# Side-chain swaps in a nanobody against a cupin protein

The starting design was a 125-residue nanobody set against a cupin domain-containing protein from Ruegeria haliotis, mainly through its CDR2 and CDR3 loops. All structures and binding effects described here were computed, not measured.

Target sequence: MKQPQKLNPNGPAGALESITVVDPATVTDGKAVETGASYMGDDGDSLLVGIWDCTPYAEVFMAEAEGYPADEFCQVLQGSVTLTAADGTAQTFSAGDSYVLNKGWCGEFRVNEPFRKYYVMAA

Starting nanobody: QVQLVESGGGLVQAGGSLRLACIASGRPVSTLTVAWFRQAPGKEREFVAAIRRGGGDTYYGESVKGRFTISRDNAKNTVYLQMNRLKPEDTAVYFCAATPGPGRHIRFSPLYDFWGQGTQVTVSS

Predicted complex (target, then binder):
């Protein structure tokens, strides 16, 4: 039986580990240097829950490549990100904001400054 | 519709080698992120290795890093898992899985849309 697990904004024991989440094929600008921690997503879990920290970069999700791969809830902890839809509509989310991103979404995901979020992903 | 068929499993002594094949059909394997997962009796499914669509970056689980190699042959539409220095704890059913979307969070098995039937690997001491 799994017990309740506290999420810490600085990671388990105050640290985050180097990870590779971003698909290089989607990157259009900058270089994503990523750290994070996973709290759920192993052992047959239906949700992926974790913390993701990244340097400024941009990536594009396109219809011919299936768009965004899953439904995701995000709580921004630090920095900001701008999501620009295929029709050009842009929204910027900063520390304290939450947003959702749905499977199949097409547009640009642009990390403006050192960025950190909690995320919940369902596939 | 993508279909995946695994082959190459079997019985091998500790220290030995096996090569698993995952033959894809329905679309070019270079357009798929392909992973191997394994499941031993009474245990949860475990990530083994993955190769991303397109450029083919590779990733490995900690328990197999340095011993297993994932590779892709586009001409045969096949992904291979070369397993060296096998241990009894590598005994499991090995599953090939694939997704056509961006290869994000490649260790999270629910992100994979297509799964093979699995092939048994048994490592005797």
């Amino acid at each position: 039986m799994k017990q309740p697990q506290k999420l810490n904004p600085n990671g388990p024991a105050g640290a985050l580990e180097s990870i590779t989440v971003v698909d290089p094929a989607t990157v259009t600008d900058g270089k994503a240097v990523e750290t994070g921690a996973s709290y759920m997503g192993d052992d047959g879990d239906s949700l992926l829950v974790g913390i993701w920290d990244c340097t400024p970069y941009a990536e594009v999700f396109m219809a011919e490549a299936e768009g965004y791969p899953a439904d995701e809830f995000c709580q921004v902890l630090q920095g900001s990100v701008t999501l620009t839809a295929a029709d050009g509509t842009a929204q910027t989310f900063s520390a304290g904001d939450s947003y959702v991103l749905n499977k199949g979404w097409c547009g640009e995901f642009r990390v403006n400054e050192p960025f950190r979020k909690y995320y919940v992903m369902a596939a | 519709q993508v279909q995946l068929v695994e082959s190459g499993g079997g019985l091998v002594q500790a220290g030995g080698s096996l090569r698993l094949a995952c033959i894809a059909s329905g679309r070019p394997v270079s357009t798929l992120t392909v992973a191997w997962f394994r499941q031993a009796p009474g245990k949860e499914r475990e990530f083994v290795a993955a190769i991303r669509r397109g450029g083919g970056d590779t990733y490995y689980g900690e328990s197999v890093k340095g011993r297993f190699t994932i590779s892709r042959d586009n001409a045969k539409n096949t992904v291979y898992l070369q397993m060296n220095r096998l241990k009894p704890e590598d005994t499991a059913v090995y599953f090939c899985a694939a997704t056509p979307g961006p290869g994000r969070h490649i260790r999270f098995s629910p992100l994979y849309d297509f799964w093979g039937q699995g092939t048994q690997v048994t490592v005797s001491s």

Numbering runs sequentially along each chain, without an antibody scheme. The binder's CDR2 lay along the target's Thr20 to Pro24. In CDR3, Arg104 paired with the target's Glu59, while His105, Phe108 and Leu111 covered a largely hydrophobic target patch around Leu48 and Met121. Each variant was built on and compared with the template, the best design up to that point.

## CDR3 and its CDR2 neighbours

The first swap, Ser109→Ala, removed a hydroxyl from a CDR3 residue with no stable target contact. Relative to the starting design, it was predicted to favor complex formation, and the variant became the template. Alanine made no lasting contact either, so the contacts did not explain the gain.

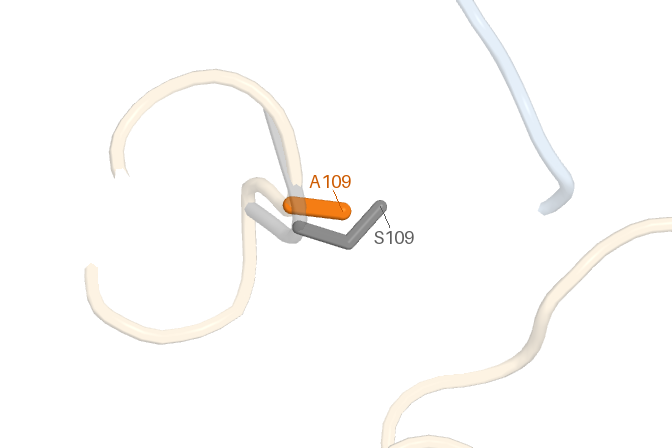
Ser109→Ala, with the old side chain gray and the new orange; target residues, blue in other close-ups, are too distant to appear. Here and below, any dashes link polar atoms that lie close in one sampled model; a bond that most other predictions lack is treated as absent in the text.

Next came Gly54→Tyr/Gly103→Ala/Asp113→Lys. The binder's Gly54 had no regular partner, its Gly103 backbone hydrogen-bonded to target Asp23, and its Asp113 formed a salt bridge with target Lys103. These swaps within the binding loops favored modelled binding and were carried forward.

Tyr54 now rested on target Ala25, Ala103 kept the backbone bond, and Lys113 paired with target Glu66. The added packing or a positive charge facing this acidic surface may have helped, but their shares could not be separated.

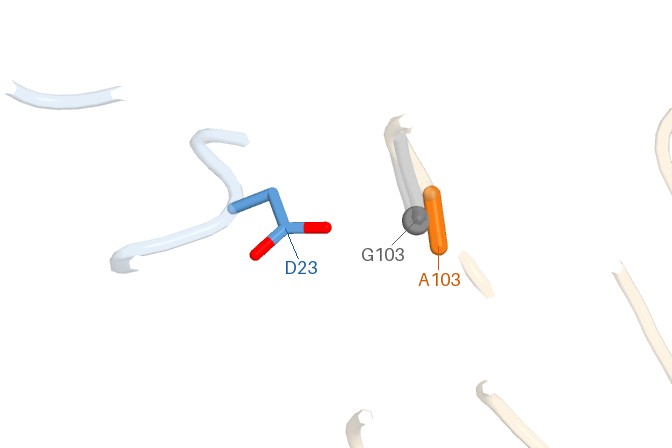
Gly103→Ala beside the target's Asp23.

Tyr54→Gly/Tyr59→His/Pro102→Gly altered residues that lay against target Ala25, Thr20 and, for the proline, Thr26, Phe61 and Ala65. In the model, the binder appeared far worse at binding, and the template stood. The pose shifted: Gly54 held no contact, His59 grazed target Glu17 and Ser18, and Gly102 only brushed target Val21. Two glycines probably both removed packing surface and loosened the loops.

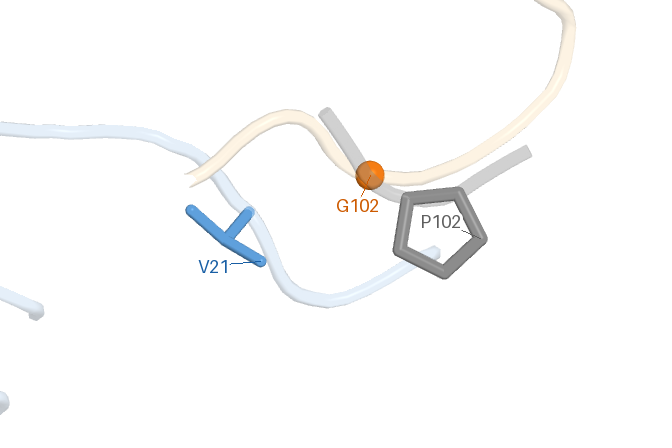
Pro102→Gly near target Val21, with the old binder laid onto the new pose.

His105→Phe, made alone, changed the CDR3 ring nestled among target Val21, Leu48, Tyr119 and Met121. Its computed effect was unfavorable for binding, so histidine stayed. Phenylalanine touched the same residues, but the binder's Arg52 traded its hydrogen bonds to the target backbone at Thr20 and Val21 for a salt bridge with Asp23. Despite the hydrophobic surroundings, the smaller, polar histidine may have seated the loops better.

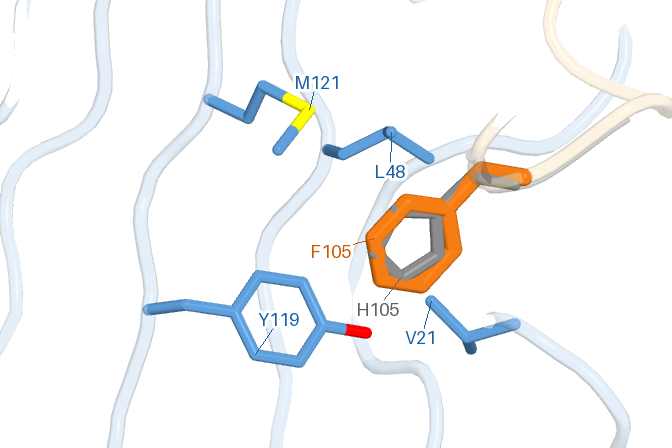
His105→Phe among target Val21, Leu48, Tyr119 and Met121.

## The salt bridges and the middle of CDR3

Arg53→Lys/Leu111→Ala/Lys113→Arg exchanged the basic residues paired with target Asp23 and Glu66, and shortened a leucine lying on target Met121 and Ala123. As a result, predicted affinity fell sharply. The variant could not be placed reliably, leaving no new contacts to inspect. Conserving charge was not enough here, perhaps because hydrophobic bulk or salt-bridge geometry also mattered.

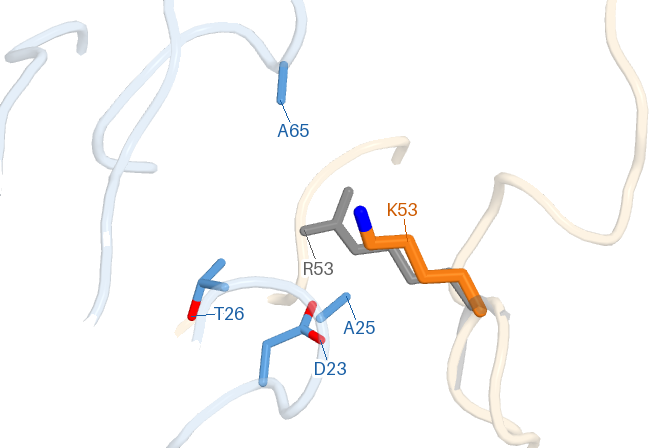
Arg53→Lys laid onto the template's pose, near target Asp23, Ala25, Thr26 and Ala65.

Arg53→Ser/Pro102→Leu/His105→Tyr replaced the partner of target Asp23, the proline on target Phe61 and the histidine by target Tyr119. Relative to the template, the set was predicted to strongly disfavor complex formation. No dependable pose emerged. A lost charge, a freer backbone and a bulkier ring were all plausible causes.

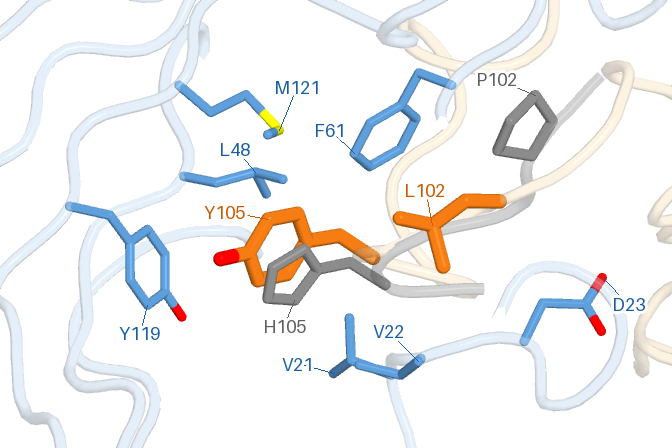
His105→Tyr and Pro102→Leu with target residues including Val21, Leu48, Phe61 and Tyr119.

Pro102→Ala/His105→Phe/Pro110→Leu revisited that proline and histidine, along with a second proline that skimmed target Asp45 and Ala123. These swaps within CDR3 greatly disfavored computed binding and were dropped.

Ala102 retained only target Phe61, Phe105 kept the histidine's neighbours, and Leu110 leaned on target Ala123. The binder's Phe108 and Leu111 lost target Leu47 and Met121, respectively. His105→Phe had been unfavorable alone and probably contributed, but the other swaps could not be judged individually.

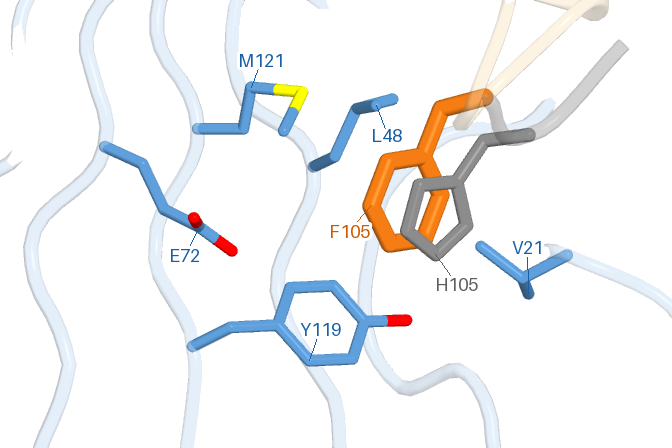
His105→Phe with target Val21, Leu48, Glu72, Tyr119 and Met121.

Tyr59→Trp/Pro102→Asn/Leu111→Ile changed side chains whose target partners included Thr20, Phe61 and Met121, in that order. In the model, this left the binder much poorer at binding, with no trustworthy placement. Proline restrains a backbone as asparagine cannot, so CDR3 may have lost its shape, though the larger ring or altered branching could also have interfered.

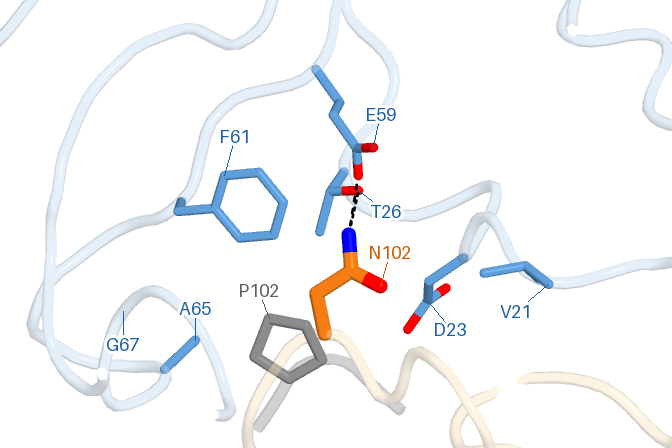
Pro102→Asn with target residues including Thr26, Phe61 and Ala65.

## The rim and the hydrophobic patch

Asp57→Trp/Gly101→His/Leu111→Asp enlarged two rim residues, the first just reaching target Pro24 and the second target Asp23 and Ala65, and replaced the leucine on target Met121 and Ala123. The predicted effect was highly unfavorable for binding, and the pose was uncertain. A carboxylate is costly to bury against nonpolar side chains, and the new rings may have lacked room.

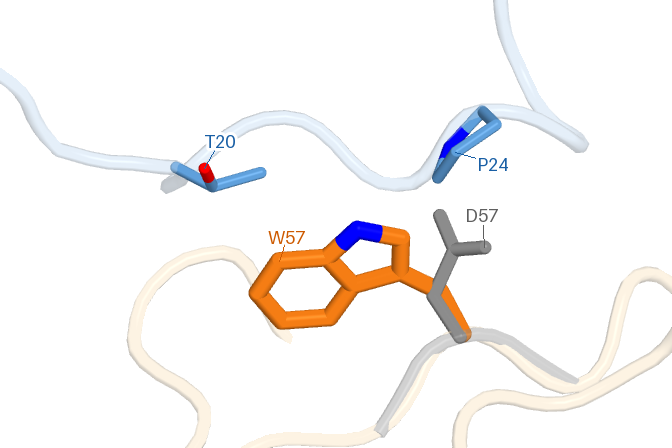
Asp57→Trp overlaid on the template's pose, near target Thr20 and Pro24.

Asp57→His/His105→Ser/Phe108→Leu combined the same rim position with two rings beside target Leu48, of which Phe108 also covered target Gly41, Ser46 and Leu47. With these swaps, expected affinity dropped steeply, and the model found no convincing arrangement. Shrinking both rings may have left the hydrophobic patch poorly filled.

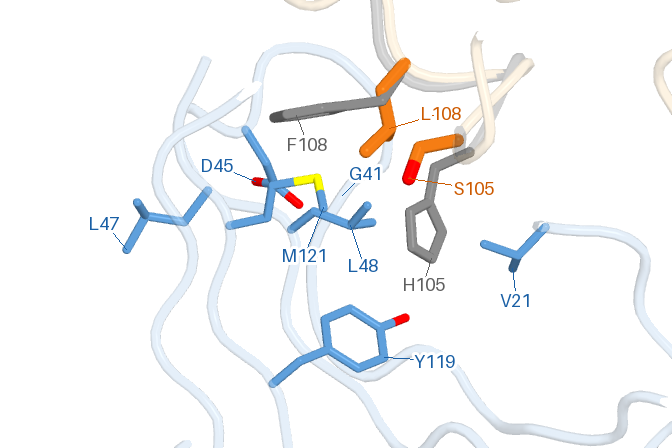
Phe108→Leu and His105→Ser in the template's pose, with target residues including Gly41, Leu48 and Tyr119.

Pro102→Val/Ala103→Lys/Arg104→Leu rewrote three consecutive binder residues. The proline sat on target Phe61, and the alanine's backbone bonded to target Asp23. The arginine lay against target Val21, Phe61, Tyr68 and Pro69, with a salt bridge to Glu59 and a hydrogen bond to Tyr68, although the target's like-charged Lys117 was close.

Compared with the template, modelled complex formation seemed heavily disfavored, and no reliable pose was found. Leucine could mimic arginine's nonpolar stem but not its charged tip, one possible reason among these swaps.

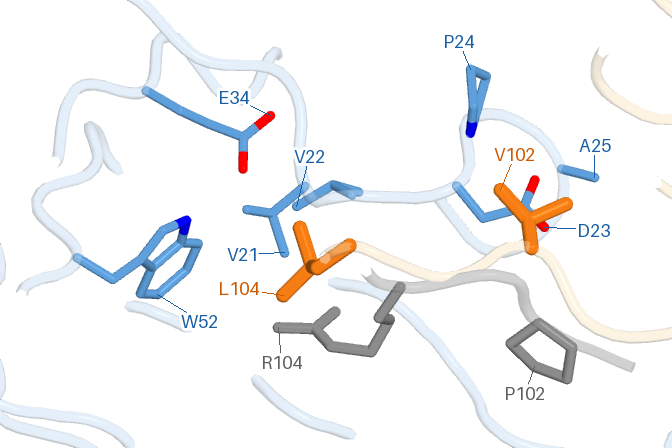
Arg104→Leu and Pro102→Val placed in the template's pose, with target residues including Val21, Asp23 and Trp52.

Asp57→Tyr/Phe108→Ile/Pro110→Glu altered the light contact with target Pro24, the ring on target Leu48 and the proline near target Asp45. This combination within the binding region was predicted to weaken binding greatly. Its placement remained unresolved, but glutamate may have been repelled by the target's Asp45, and isoleucine lacked phenylalanine's broad, flat face.

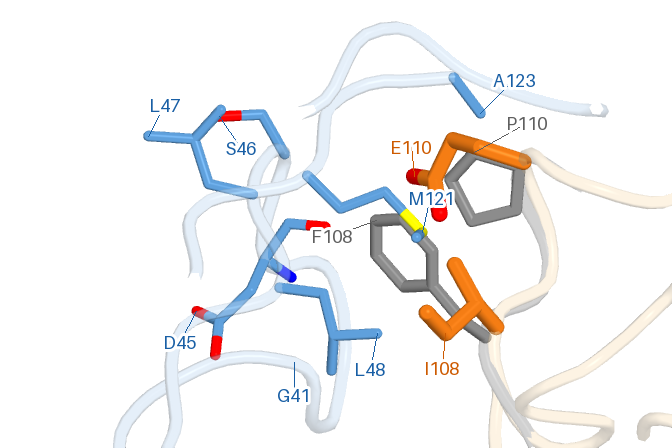
Phe108→Ile and Pro110→Glu laid onto the template's pose, with target residues including Asp45, Leu48 and Ala123.

Arg53→Leu/Leu111→Ile/Lys113→Gly removed the charges paired with target Asp23 and Glu66 and reshaped the side chain on target Met121 and Ala123. In the model, the binder appeared far less able to bind and had no credible pose. Losing both salt bridges was a likely cause, though isoleucine could have contributed. The template remained unchanged.

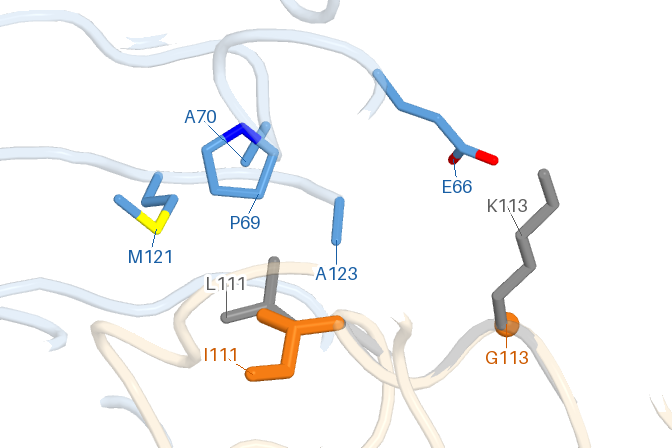
Leu111→Ile and Lys113→Gly in the template's pose, with target residues including Glu66, Met121 and Ala123.

## CDR1, CDR2 and the flanks of CDR3

Thr33→Ala/Tyr59→Gln/Pro110→Leu changed a CDR1 threonine that grazed target Asp23, the tyrosine on target Thr20 and the proline skimming target Asp45 and Ala123. The computed effect was favorable for binding, and this variant became the template.

Ala33 had no stable contact, Gln59 hydrogen-bonded to the backbone of target Thr20, and Leu110 settled against target Ser46, Leu47 and Leu48. The binder's Arg27 gained a salt bridge to target Glu66, and its Arg45 a backbone hydrogen bond to target Asp43. However, its Ala103 lost the bond to target Asp23, and its Glu44 approached the like-charged target Asp42.

Fuller hydrophobic coverage and new polar bonds plausibly outweighed those costs. Since Pro110→Leu had also appeared in a much poorer variant, it was no guarantee of improvement.

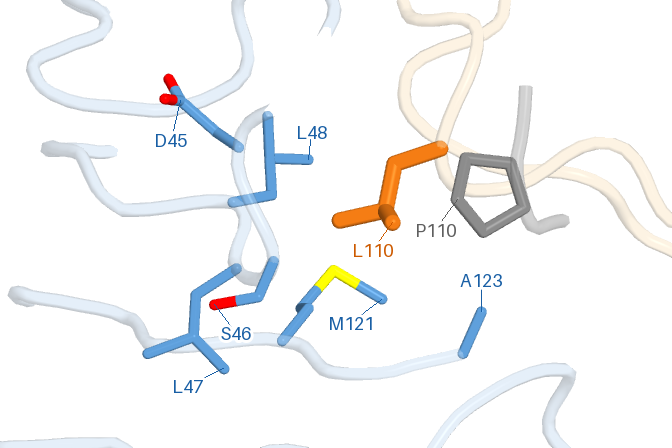
Pro110→Leu beside target Asp45, Ser46, Leu47, Leu48, Met121 and Ala123.

Gly101→Phe put a ring where the binder had only brushed target Asp23, Ala65 and Glu66. As a result, predicted affinity decreased, and glycine was kept. Phe101 pressed against target Glu66, Tyr68, Pro69 and Lys103. At target Asp23, the binder's Ala103 regained its hydrogen bond while its Arg53 lost packing. The added contacts did not explain the decline; the loop may have relied on glycine's backbone freedom.

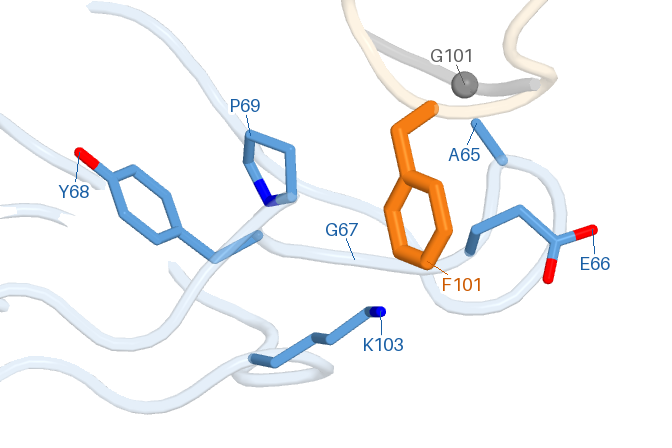
Gly101→Phe with target residues including Glu66, Tyr68, Pro69 and Lys103.

Pro100→Ala/Ala103→Gly/Leu110→Gly trimmed a proline on target Glu66, an alanine lightly touching target Val21 and Asp23, and the leucine along target Ser46 to Leu48. Relative to the template, the swaps were predicted to strongly disfavor complex formation and were not kept.

Gly103 bonded through its backbone to target Asp23, but Ala100 merely grazed target Ala65 and Glu66, and Gly110 scarcely reached target Ala123. The binder's Arg27 also lost its salt bridge. Reduced packing and a more flexible CDR3 were likely reasons.

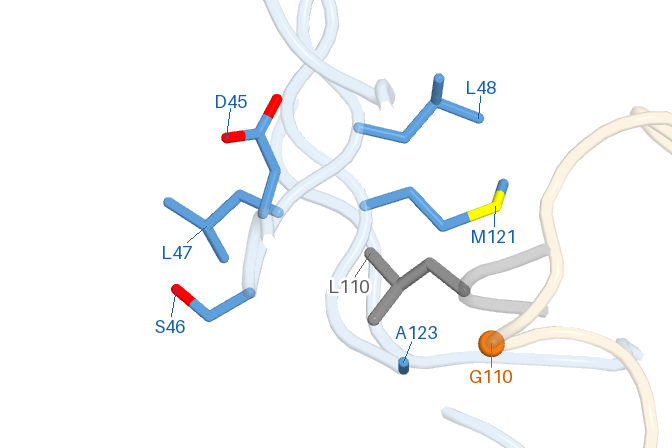
Leu110→Gly with target residues including Ser46, Leu47, Leu48 and Ala123.

## The whole interface

The best design carried Thr33→Ala/Gly54→Tyr/Tyr59→Gln/Gly103→Ala/Ser109→Ala/Pro110→Leu/Asp113→Lys. Its predicted binding was far better than the starting design's, and its interface was modelled with confidence.

Final nanobody: QVQLVESGGGLVQAGGSLRLACIASGRPVSTLAVAWFRQAPGKEREFVAAIRRYGGDTQYGESVKGRFTISRDNAKNTVYLQMNRLKPEDTAVYFCAATPGPARHIRFALLYKFWGQGTQVTVSS

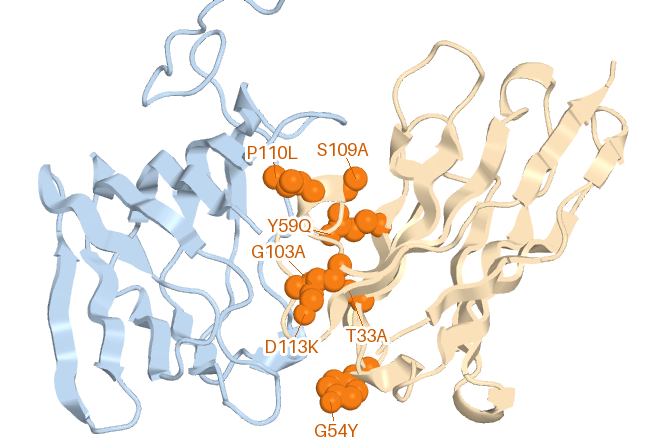
The final complex, with the target pale blue, the binder pale orange and side chains that differ from the start as orange spheres.

The predictions favored a binder that covered the target's Leu48 and Met121 patch with histidine at 105, phenylalanine at 108 and leucines at 110 and 111. Around this, the binder's Arg27, Arg45, Arg53 and Arg104 met the target's acidic Glu66, Asp43, Asp23 and Glu59, respectively. Its Arg52 and Gln59 supplied hydrogen bonds to the target backbone around Thr20, and its rigid Pro102 sat against target Thr26, Phe61 and Ala65.

Single swaps supported alanine over serine at binder position 109 and argued against phenylalanine at 101 or 105. With less certainty about individual positions, combined swaps argued against replacing Arg53, Pro102 or Arg104, shrinking or reshaping Phe108 and Leu111, and placing acids at 110 or 111. Overall, the predictions favored well-fitted nonpolar side chains ringed by positive charges, while extra contact alone was not enough.